# Minibinder substitutions against a Frankiaceae recombinase domain

The target was a resolvase/invertase-type recombinase catalytic domain-containing protein from Frankiaceae.

Target sequence: MPVRAALFTRQASGSAAEVPGQHAAFRAACEVRGWSAGGSVGQIGGGFRAWQAVLRLVQRGRYDVVVVDTWDRLSATEAGKIHALRMARRAGVRLLISEEGIDSGDPIGLALVDSLISAGAAVASR

Starting binder sequence: MSALEERLERRREFEELVEFVAEYFEENPGAAAFDPPNSYVYLYWPPAPSAPPGENGSFAKFPER

Backbone model:
Amino acid sequence: MPVRAALFTRQASGSAAEVPGQHAAFRAACEVRGWSAGGSVGQIGGGFRAWQAVLRLVQRGRYDVVVVDTWDRLSATEAGKIHALRMARRAGVRLLISEEGIDSGDPIGLALVDSLISAGAAVASR
Amino acid sequence: MSALEERLERRREFEELVEFVAEYFEENPGAAAFDPPNSYVYLYWPPAPSAPPGENGSFAKFPER
Repeated sequence: MPVRAALFTRQASGSAAEVPGQHAAFRAACEVRGWSAGGSVGQIGGGFRAWQAVLRLVQRGRYDVVVVDTWDRLSATEAGKIHALRMARRAGVRLLISEEGIDSGDPIGLALVDSLISAGAAVASR
Repeated sequence: MSALEERLERRREFEELVEFVAEYFEENPGAAAFDPPNSYVYLYWPPAPSAPPGENGSFAKFPER
């Protein structure tokens, strides 16, 4: 069975203009990998409600991986990006950040995710 | 699978997704505690592959204030 992917999107409030580009990148990333492109859960504005929901969908077996277009879509802040990575890692959820080519389902991608989390924790503890 | 059956299946899948997410937020009210004003969650499912060009997908918004 093909990998079932869900898209996480993030965009500023008041505009849907960035959504088509994120979906186009998502479909392309899935096609290259032979994955089944599902739908999306998106956050309008700041916050992590959509991120929590999409991680829960994967934890409950509805999807196999969360795809995010770029590193910057995780959050507007570097601390928020690390927080999002930490949430996915704690949830045991595979994450693909497609433009950067980071896939936590691969040993190299997982090591990179763990390295980023560790670097974020060191900065925050200062 | 017929075009009609495909569209009905995608609609059912979307409705199950909406229920799942709604239940999650009911079980986890703290998820919204630090969301900024005017932020919300948007669910989108693209139209069935057999749908005419320009047909909109399915969407839902949380929370409905």

All structures and binding effects described here came from computation, and none was measured.

## Step 1: E64R

Binder E64 lay in a loop and had no lasting contact with the target. Under E64R, predicted binding was far better, and this variant became the running best.

The arginine also stayed clear of the target, although binder Y44 gained contact with target P20. The contacts did not explain why this charge reversal had so large an effect.

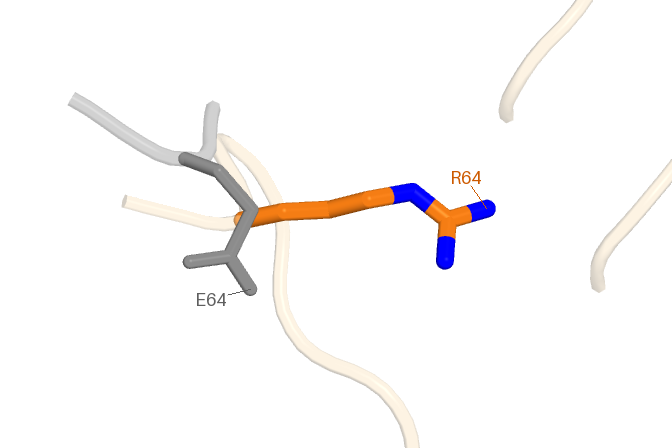
Binder E64R, with the old side chain gray and the new one orange; target residues, blue in these close-ups, are too distant to appear here. Dashes in these pictures mark polar contacts in a single prediction; the text follows the consensus of the predictions, so the two can differ.

## Step 2: Y24F/A32S

Binder Y24, in the helix, rested against target Q52, A53 and R56, while binder loop residue A32 touched target R49. Predicted engagement of the target by the Y24F/A32S variant waned sharply, and the pair was dropped.

F24 kept the tyrosine's partners, whereas S32 only grazed target Q52. Binder D35 lost its hydrogen bond to target Q43 but gained a salt bridge to target R49. The polar serine may have unsettled the loop, though it was not tested alone.

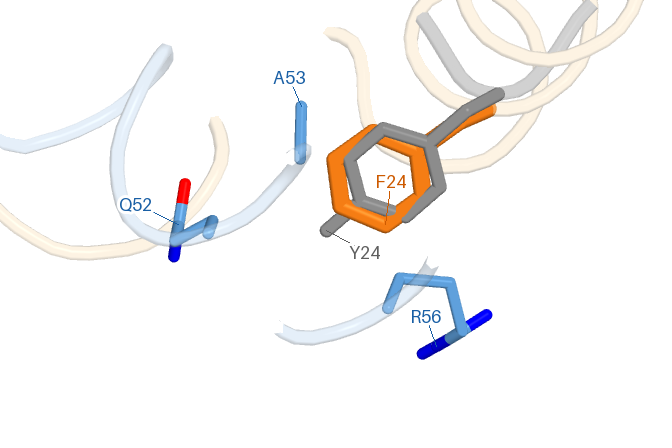
Binder Y24F with target Q52, A53 and R56.

## Step 3: D35P/Y44W/F62L

Binder loop residue D35 hydrogen-bonded to target Q43 and the backbone of target F48 and R49. In the binder's strands, Y44 touched target V19, P20 and H23 and paired with target S40, while F62 brushed target R49. The D35P/Y44W/F62L variant was predicted to be a far weaker binder than the running best and was discarded.

It could not be placed reliably on the target. Proline cannot make aspartate's side-chain hydrogen bonds, which was one plausible cause among the three changes.

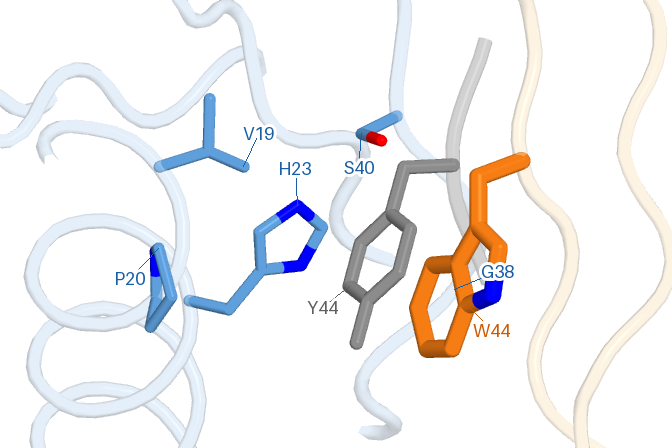
Binder Y44W with target V19, P20, H23, G38 and S40.

## Step 4: P46K

Binder P46, in the loop after the first strand, leaned on target H23. Once P46K was in the sequence, computed affinity was much lower, so proline stayed.

The lysine found no stable partner, and the binder docked differently. Proline restricts the backbone and may have steadied the end of the strand in this particular sequence.

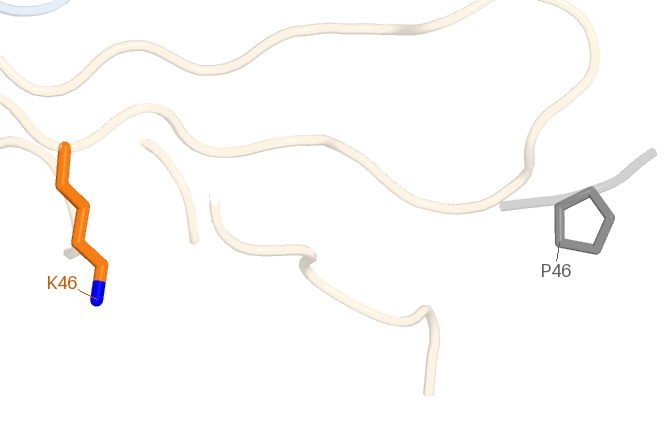
Binder P46K, with the old binder laid onto the new pose and no target residue near enough to draw.

## Step 5: E16D/F20N/Y40F

On the binder helix, E16 formed a salt bridge with target R62, and F20 lay against target R56, L57, R60 and R62. Binder strand residue Y40 met target I44 through backbone pairing and packing. Under E16D/F20N/Y40F, modelled binding was far worse, and the running best stood.

D16 and F40 preserved those interactions, but N20 only skimmed target L57, R60 and R62. Binder Y42 also lost contact with target A16 and V19. A small, neutral asparagine may have given up the ring's packing with little in return.

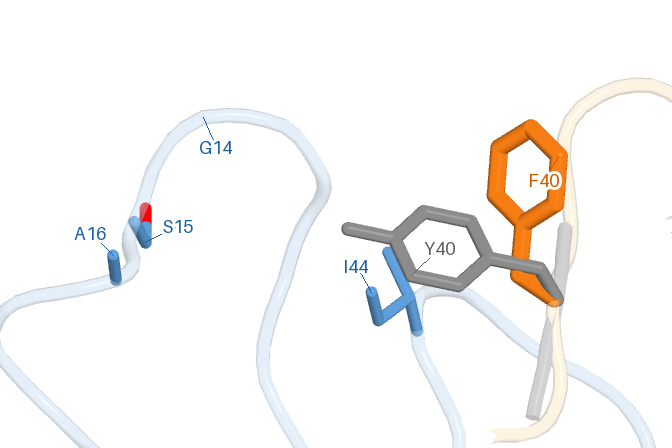
Binder Y40F with target G14, S15, A16 and I44.

## Step 6: E16K/F20M

Binder E16 and F20, a helical turn apart, both met target R62, with the ring also covering target L57. Computed engagement by the E16K/F20M variant fell steeply, and neither substitution was kept.

No dependable bound arrangement emerged. Lysine would have replaced a salt bridge with repulsion beside an arginine-rich patch, a likely cost that could not be separated from the methionine's effect.

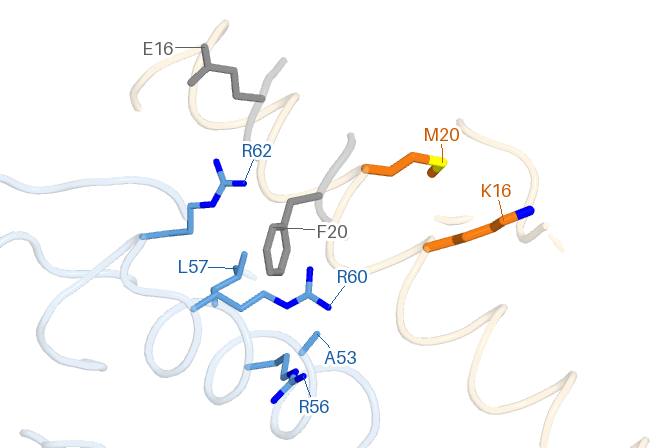
Binder F20M and E16K with target A53, R56, L57, R60 and R62.

## Step 7: F20D/D35E/L43V

Binder F20 covered target L57 and nearby arginines, binder D35 bonded to target Q43, F48 and R49, and binder strand residue L43 lightly touched target S40 and V41. The F20D/D35E/L43V variant was a weaker predicted binder than the running best and was set aside.

D20 still touched target L57 and formed a salt bridge with target R62. E35 retained the loop's hydrogen bonds, and V43 remained marginal. Elsewhere, binder Y44 lost a hydrogen bond to target S40. The longer glutamate may have displaced the adjoining strand, but the contacts gave no clear cause.

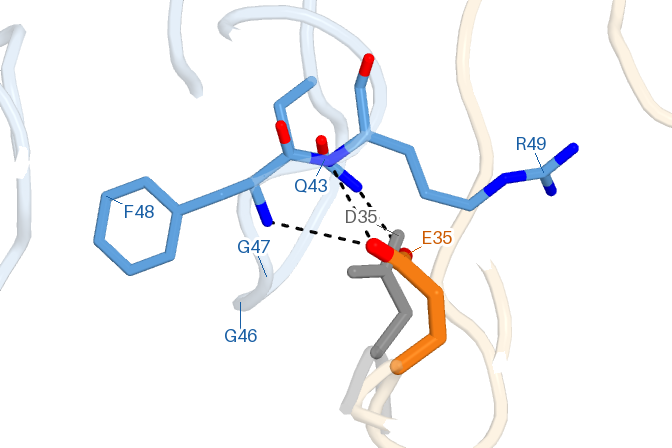
Binder D35E with target Q43, G46, G47, F48 and R49.

## Step 8: E16F/L17F/P46T

Binder helix residues E16 and L17 met target R62 and L57, respectively, and binder P46 touched target H23. With E16F/L17F/P46T in the sequence, expected affinity was far lower, leaving the running best in place.

The binder's position became uncertain. A lost salt bridge, crowding by adjacent rings and a looser loop could each have contributed.

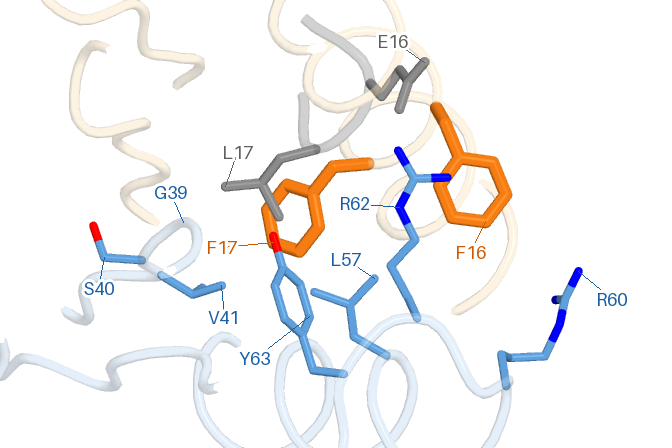
Binder L17F and E16F with target G39, S40, V41, L57, R60, R62 and Y63.

## Step 9: Y24A/F25Y/F62W

The binder's helical rings Y24 and F25 together covered target R49, Q52, A53 and R56, while binder F62 just reached target R49. Under Y24A/F25Y/F62W, predicted binding was much worse, and the set was dropped.

A24 touched only target A53. Y25 left that residue but stayed on target R49, adding a backbone hydrogen bond, and W62 had no lasting partner. Reduced aromatic cover over the target helix probably mattered, although binder D35 also lost its bond to target Q43.

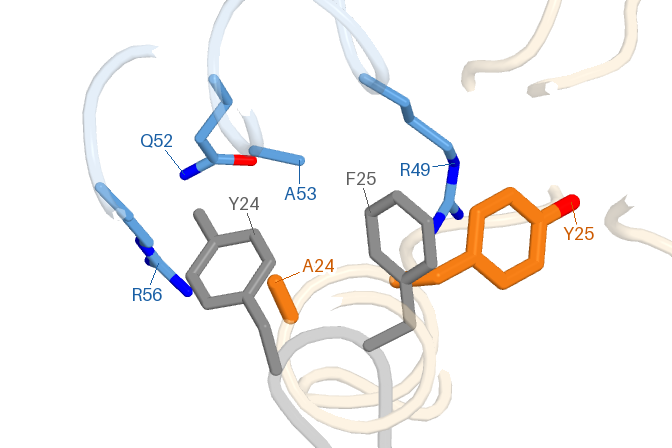
Binder Y24A and F25Y with target R49, Q52, A53 and R56.

## Step 10: L43V/W45H

In the binder's first strand, L43 brushed target S40 and V41, and W45 lay over target G38 and G39. Modelled engagement by the L43V/W45H variant weakened greatly, so it was not carried forward.

No trustworthy placement was found. Glycines leave backbone exposed, and the smaller, more polar histidine may have covered it poorly, but the pair did not isolate that effect.

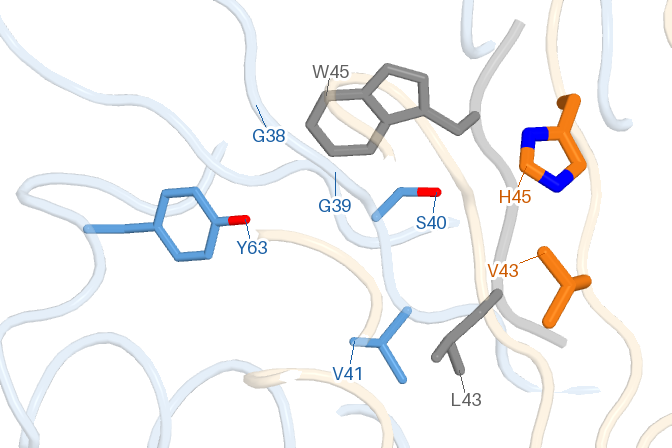
Binder W45H and L43V with target G38, G39, S40, V41 and Y63.

## Step 11: E16Y/A32W

Binder E16 paired with the charge of target R62, and binder A32 sat against target R49. The E16Y/A32W variant was computed to bind far more weakly than the running best and was discarded.

Its bound geometry was unresolved. Tyrosine removed a complementary charge, and tryptophan may have been too bulky for alanine's place in the loop.

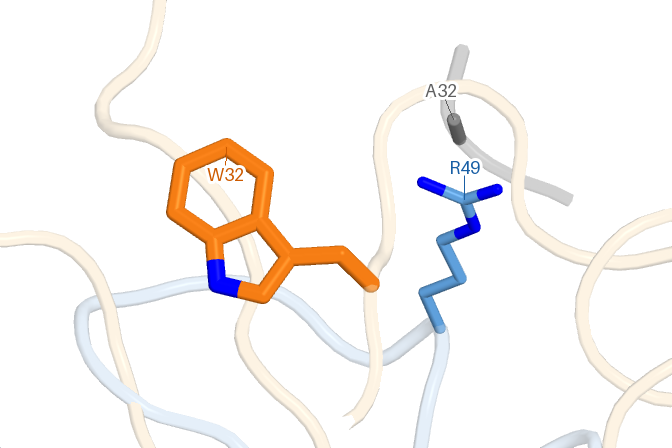
Binder A32W with target R49, the variant laid onto the earlier design's pose.

## Step 12: D35E/P36D

Binder D35 held target Q43 and the stretch from G47 to R49, while binder P36 rested on target G46. Once D35E/P36D was present, predicted affinity was much lower, and the existing loop was retained.

The binder adopted a different pose. E35 now paired with the backbone of target G42 and I44 while still reaching target Q43 and R49, and D36 touched target I44. This suggested that the loop had slipped into the place normally held by the binder's strand.

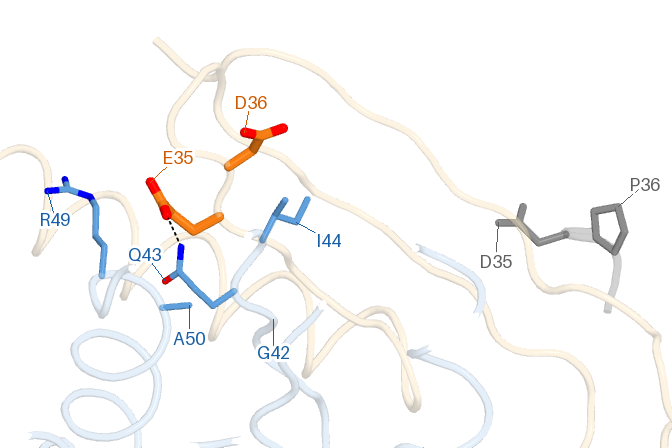
Binder D35E and P36D with target G42, Q43, I44, R49 and A50, the old binder laid onto the new pose.

## Step 13: E16W/A32W/P46Q

Binder E16, A32 and P46 contacted target R62, R49 and H23, respectively. Under E16W/A32W/P46Q, computed binding was far worse, and the running best was unchanged.

The complex could not be modelled with confidence. As in step 11, losing the helix's acid while enlarging the loop's alanine was a possible cause.

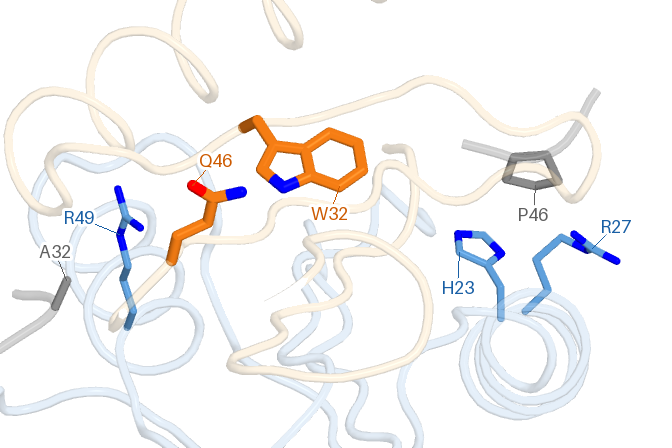
Binder A32W and P46Q with target H23, R27 and R49, the variant laid onto the earlier design's pose.

## Step 14: Y44H

Binder Y44 bonded through its backbone to target S40 and set its ring against target V19, P20 and H23. Predicted engagement by the Y44H variant waned, so tyrosine stayed.

H44 kept the backbone bonds but lost the packing, and the salt bridge from binder E16 to target R62 also disappeared. This single substitution suggested that the larger ring contributed something beyond strand pairing.

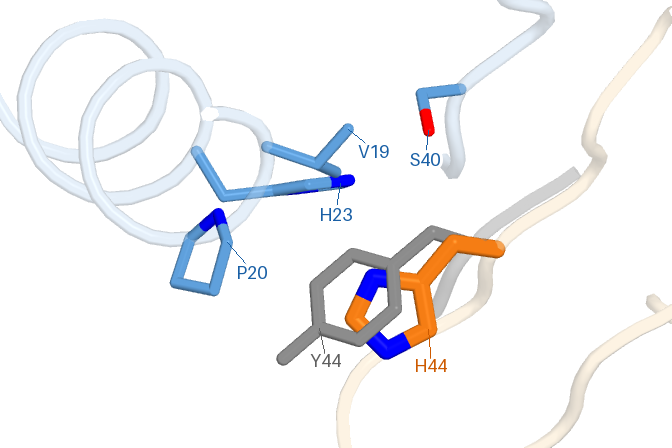
Binder Y44H with target V19, P20, H23 and S40.

## Step 15: Y24F/L43V

Binder Y24 lay across target Q52, A53 and R56, while binder L43 made only glancing contact with target S40 and V41. The Y24F/L43V variant was a stronger predicted binder than the running best and replaced it.

F24 kept the same partners, so the hydroxyl appeared dispensable, and V43 grazed target S40. Binder A31 gained a backbone hydrogen bond to target Q52, and binder D35 a salt bridge to target R49, although binder E16 lost its bridge. Valine's preference for strands may have helped, but neither change could take sole credit. The result cast more suspicion on A32S in step 2 and W45H in step 10.

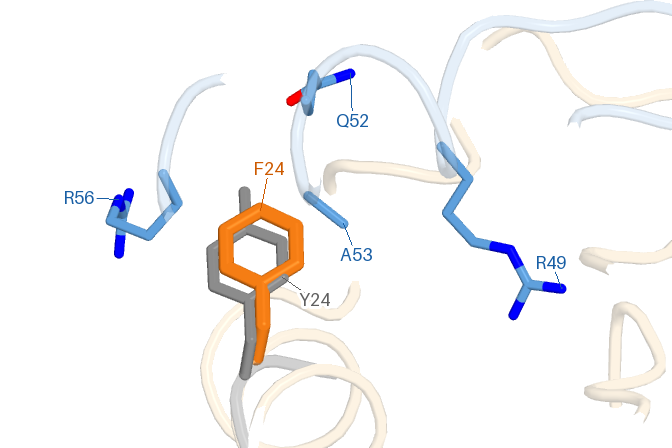
Binder Y24F with target R49, Q52, A53 and R56.

## Step 16: W45Q/P46K

Binder W45 covered target G38 and G39, and binder P46 touched target H23. With W45Q/P46K in the sequence, expected affinity was essentially unchanged, and the running best stayed.

Q45 had no persistent partner, and K46 skimmed target R27 and A37. New contacts, including a hydrogen bond from binder Y42 to target T9, may have compensated. Since P46K alone had fared so poorly in step 4, its effect seemed to depend on the surrounding sequence.

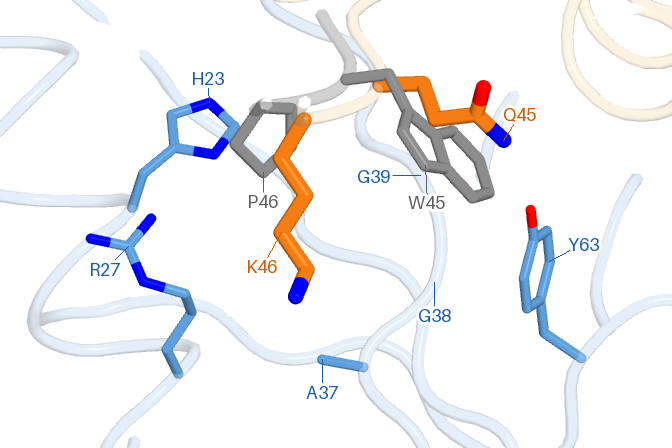
Binder W45Q and P46K with target H23, R27, A37, G38, G39 and Y63.

## Step 17: F25I/D35N/S39D

Binder F25 touched target R49 and A53. In the binder loop, D35 bonded to target Q43, F48 and R49, and S39 rested on target G45. Under F25I/D35N/S39D, modelled binding was far worse, and none of the changes was kept.

The pose shifted, leaving all three new residues without stable target contacts. Removing both a ring and a negative charge from around target R49 plausibly released this part of the interface.

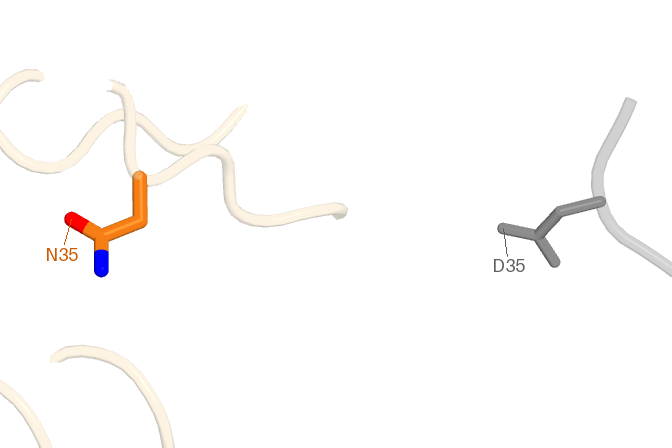
Binder D35N, with the old binder laid onto the new pose and no target residue close enough to show.

## Step 18: F25V/A31R/F62M

Binder F25 lay against target R49 and A53, while binder A31 and F62 made backbone hydrogen bonds to target Q52 and R49, respectively. Computed engagement by the F25V/A31R/F62M variant dropped sharply, and it was set aside.

No reliable docking emerged. Valine offered less packing surface, and an arginine in the loop may have been repelled by target R49.

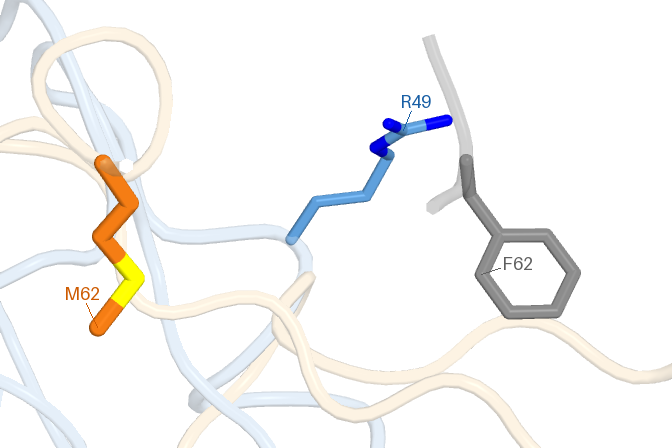
Binder F62M with target R49, the variant laid onto the earlier design's pose.

## Step 19: L17V/F20D/W45I

Binder L17 touched target G39 and L57, binder F20 covered target R56, L57, R60 and R62, and binder W45 lay over target G38 and G39. The L17V/F20D/W45I variant was predicted to be a stronger binder than the running best and took its place.

V17 nestled against target L57, R62 and Y63. D20 touched target L57 and formed a salt bridge with target R62, while I45 only brushed target G39 and Y63. Binder R10 gained a hydrogen bond to the backbone of target A37, and binder E13 bonded to target G39 and Y63. Smaller side chains may have let the helix settle closer. F20D had made the same salt bridge in step 7 without a predicted gain, so the credit belonged to the combination.

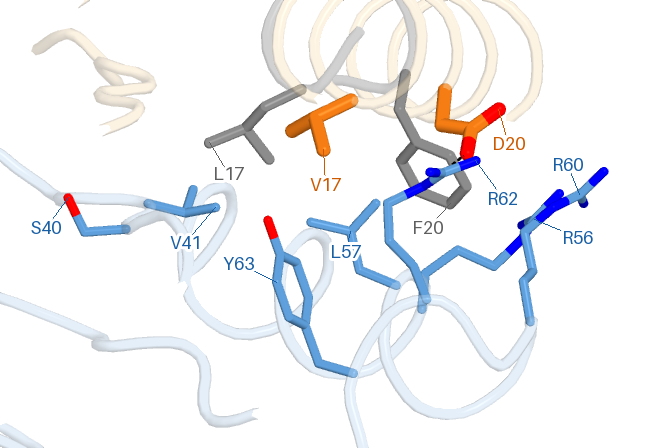
Binder F20D and L17V with target S40, V41, R56, L57, R60, R62 and Y63.

## The resulting design

The overall best was the step 19 variant, carrying L17V/F20D/Y24F/L43V/W45I/E64R. It was predicted to bind far better than the start, and its interface was modelled with confidence.

Final binder sequence: MSALEERLERRREFEEVVEDVAEFFEENPGAAAFDPPNSYVYVYIPPAPSAPPGENGSFAKFPRR

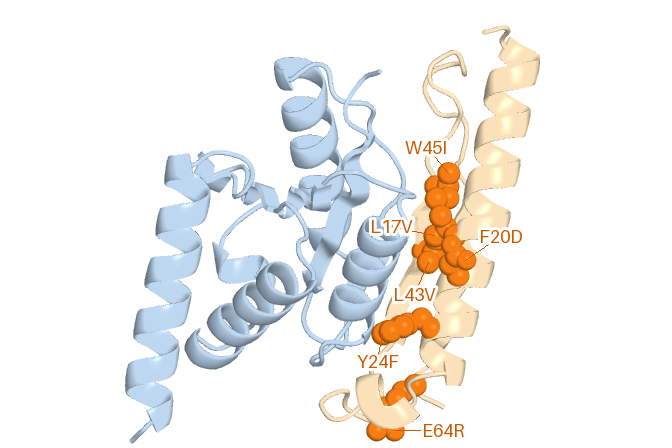
The whole final complex, with the target pale blue, the binder pale orange and the side chains that differ from the start as orange spheres.

## What this target wanted from a binder

On the binder helix, the predictions favored acids facing the target's arginines: binder E16 and D20 near target R62, and binder E27 near target R56. Compact nonpolar binder residues V17 and V21 met target L57, and rings at binder positions 24 and 25 covered the surface around target A53. Binder R10 and E13 extended the interface with hydrogen bonds.

In the binder loop, they favored a small A32, with P36 beside D35, whose short acidic side chain linked target Q43, F48 and R49. The binder's Y40, Y42 and Y44 paired by backbone with target I44, G42 and S40 and added aromatic packing. Smaller nonpolar residues suited binder positions 43 and 45 in combination with other changes, and arginine was preferred to glutamate at binder position 64 for reasons the contacts did not reveal.

The predictions disfavored histidine at binder position 44, along with variants that removed the acid at 16, enlarged 32, replaced D35, or lost a ring at 24 or 25. Replacing binder P46 was risky, though tolerated once. Most of these cautions came from grouped substitutions, so they applied more firmly to the combinations than to any single residue.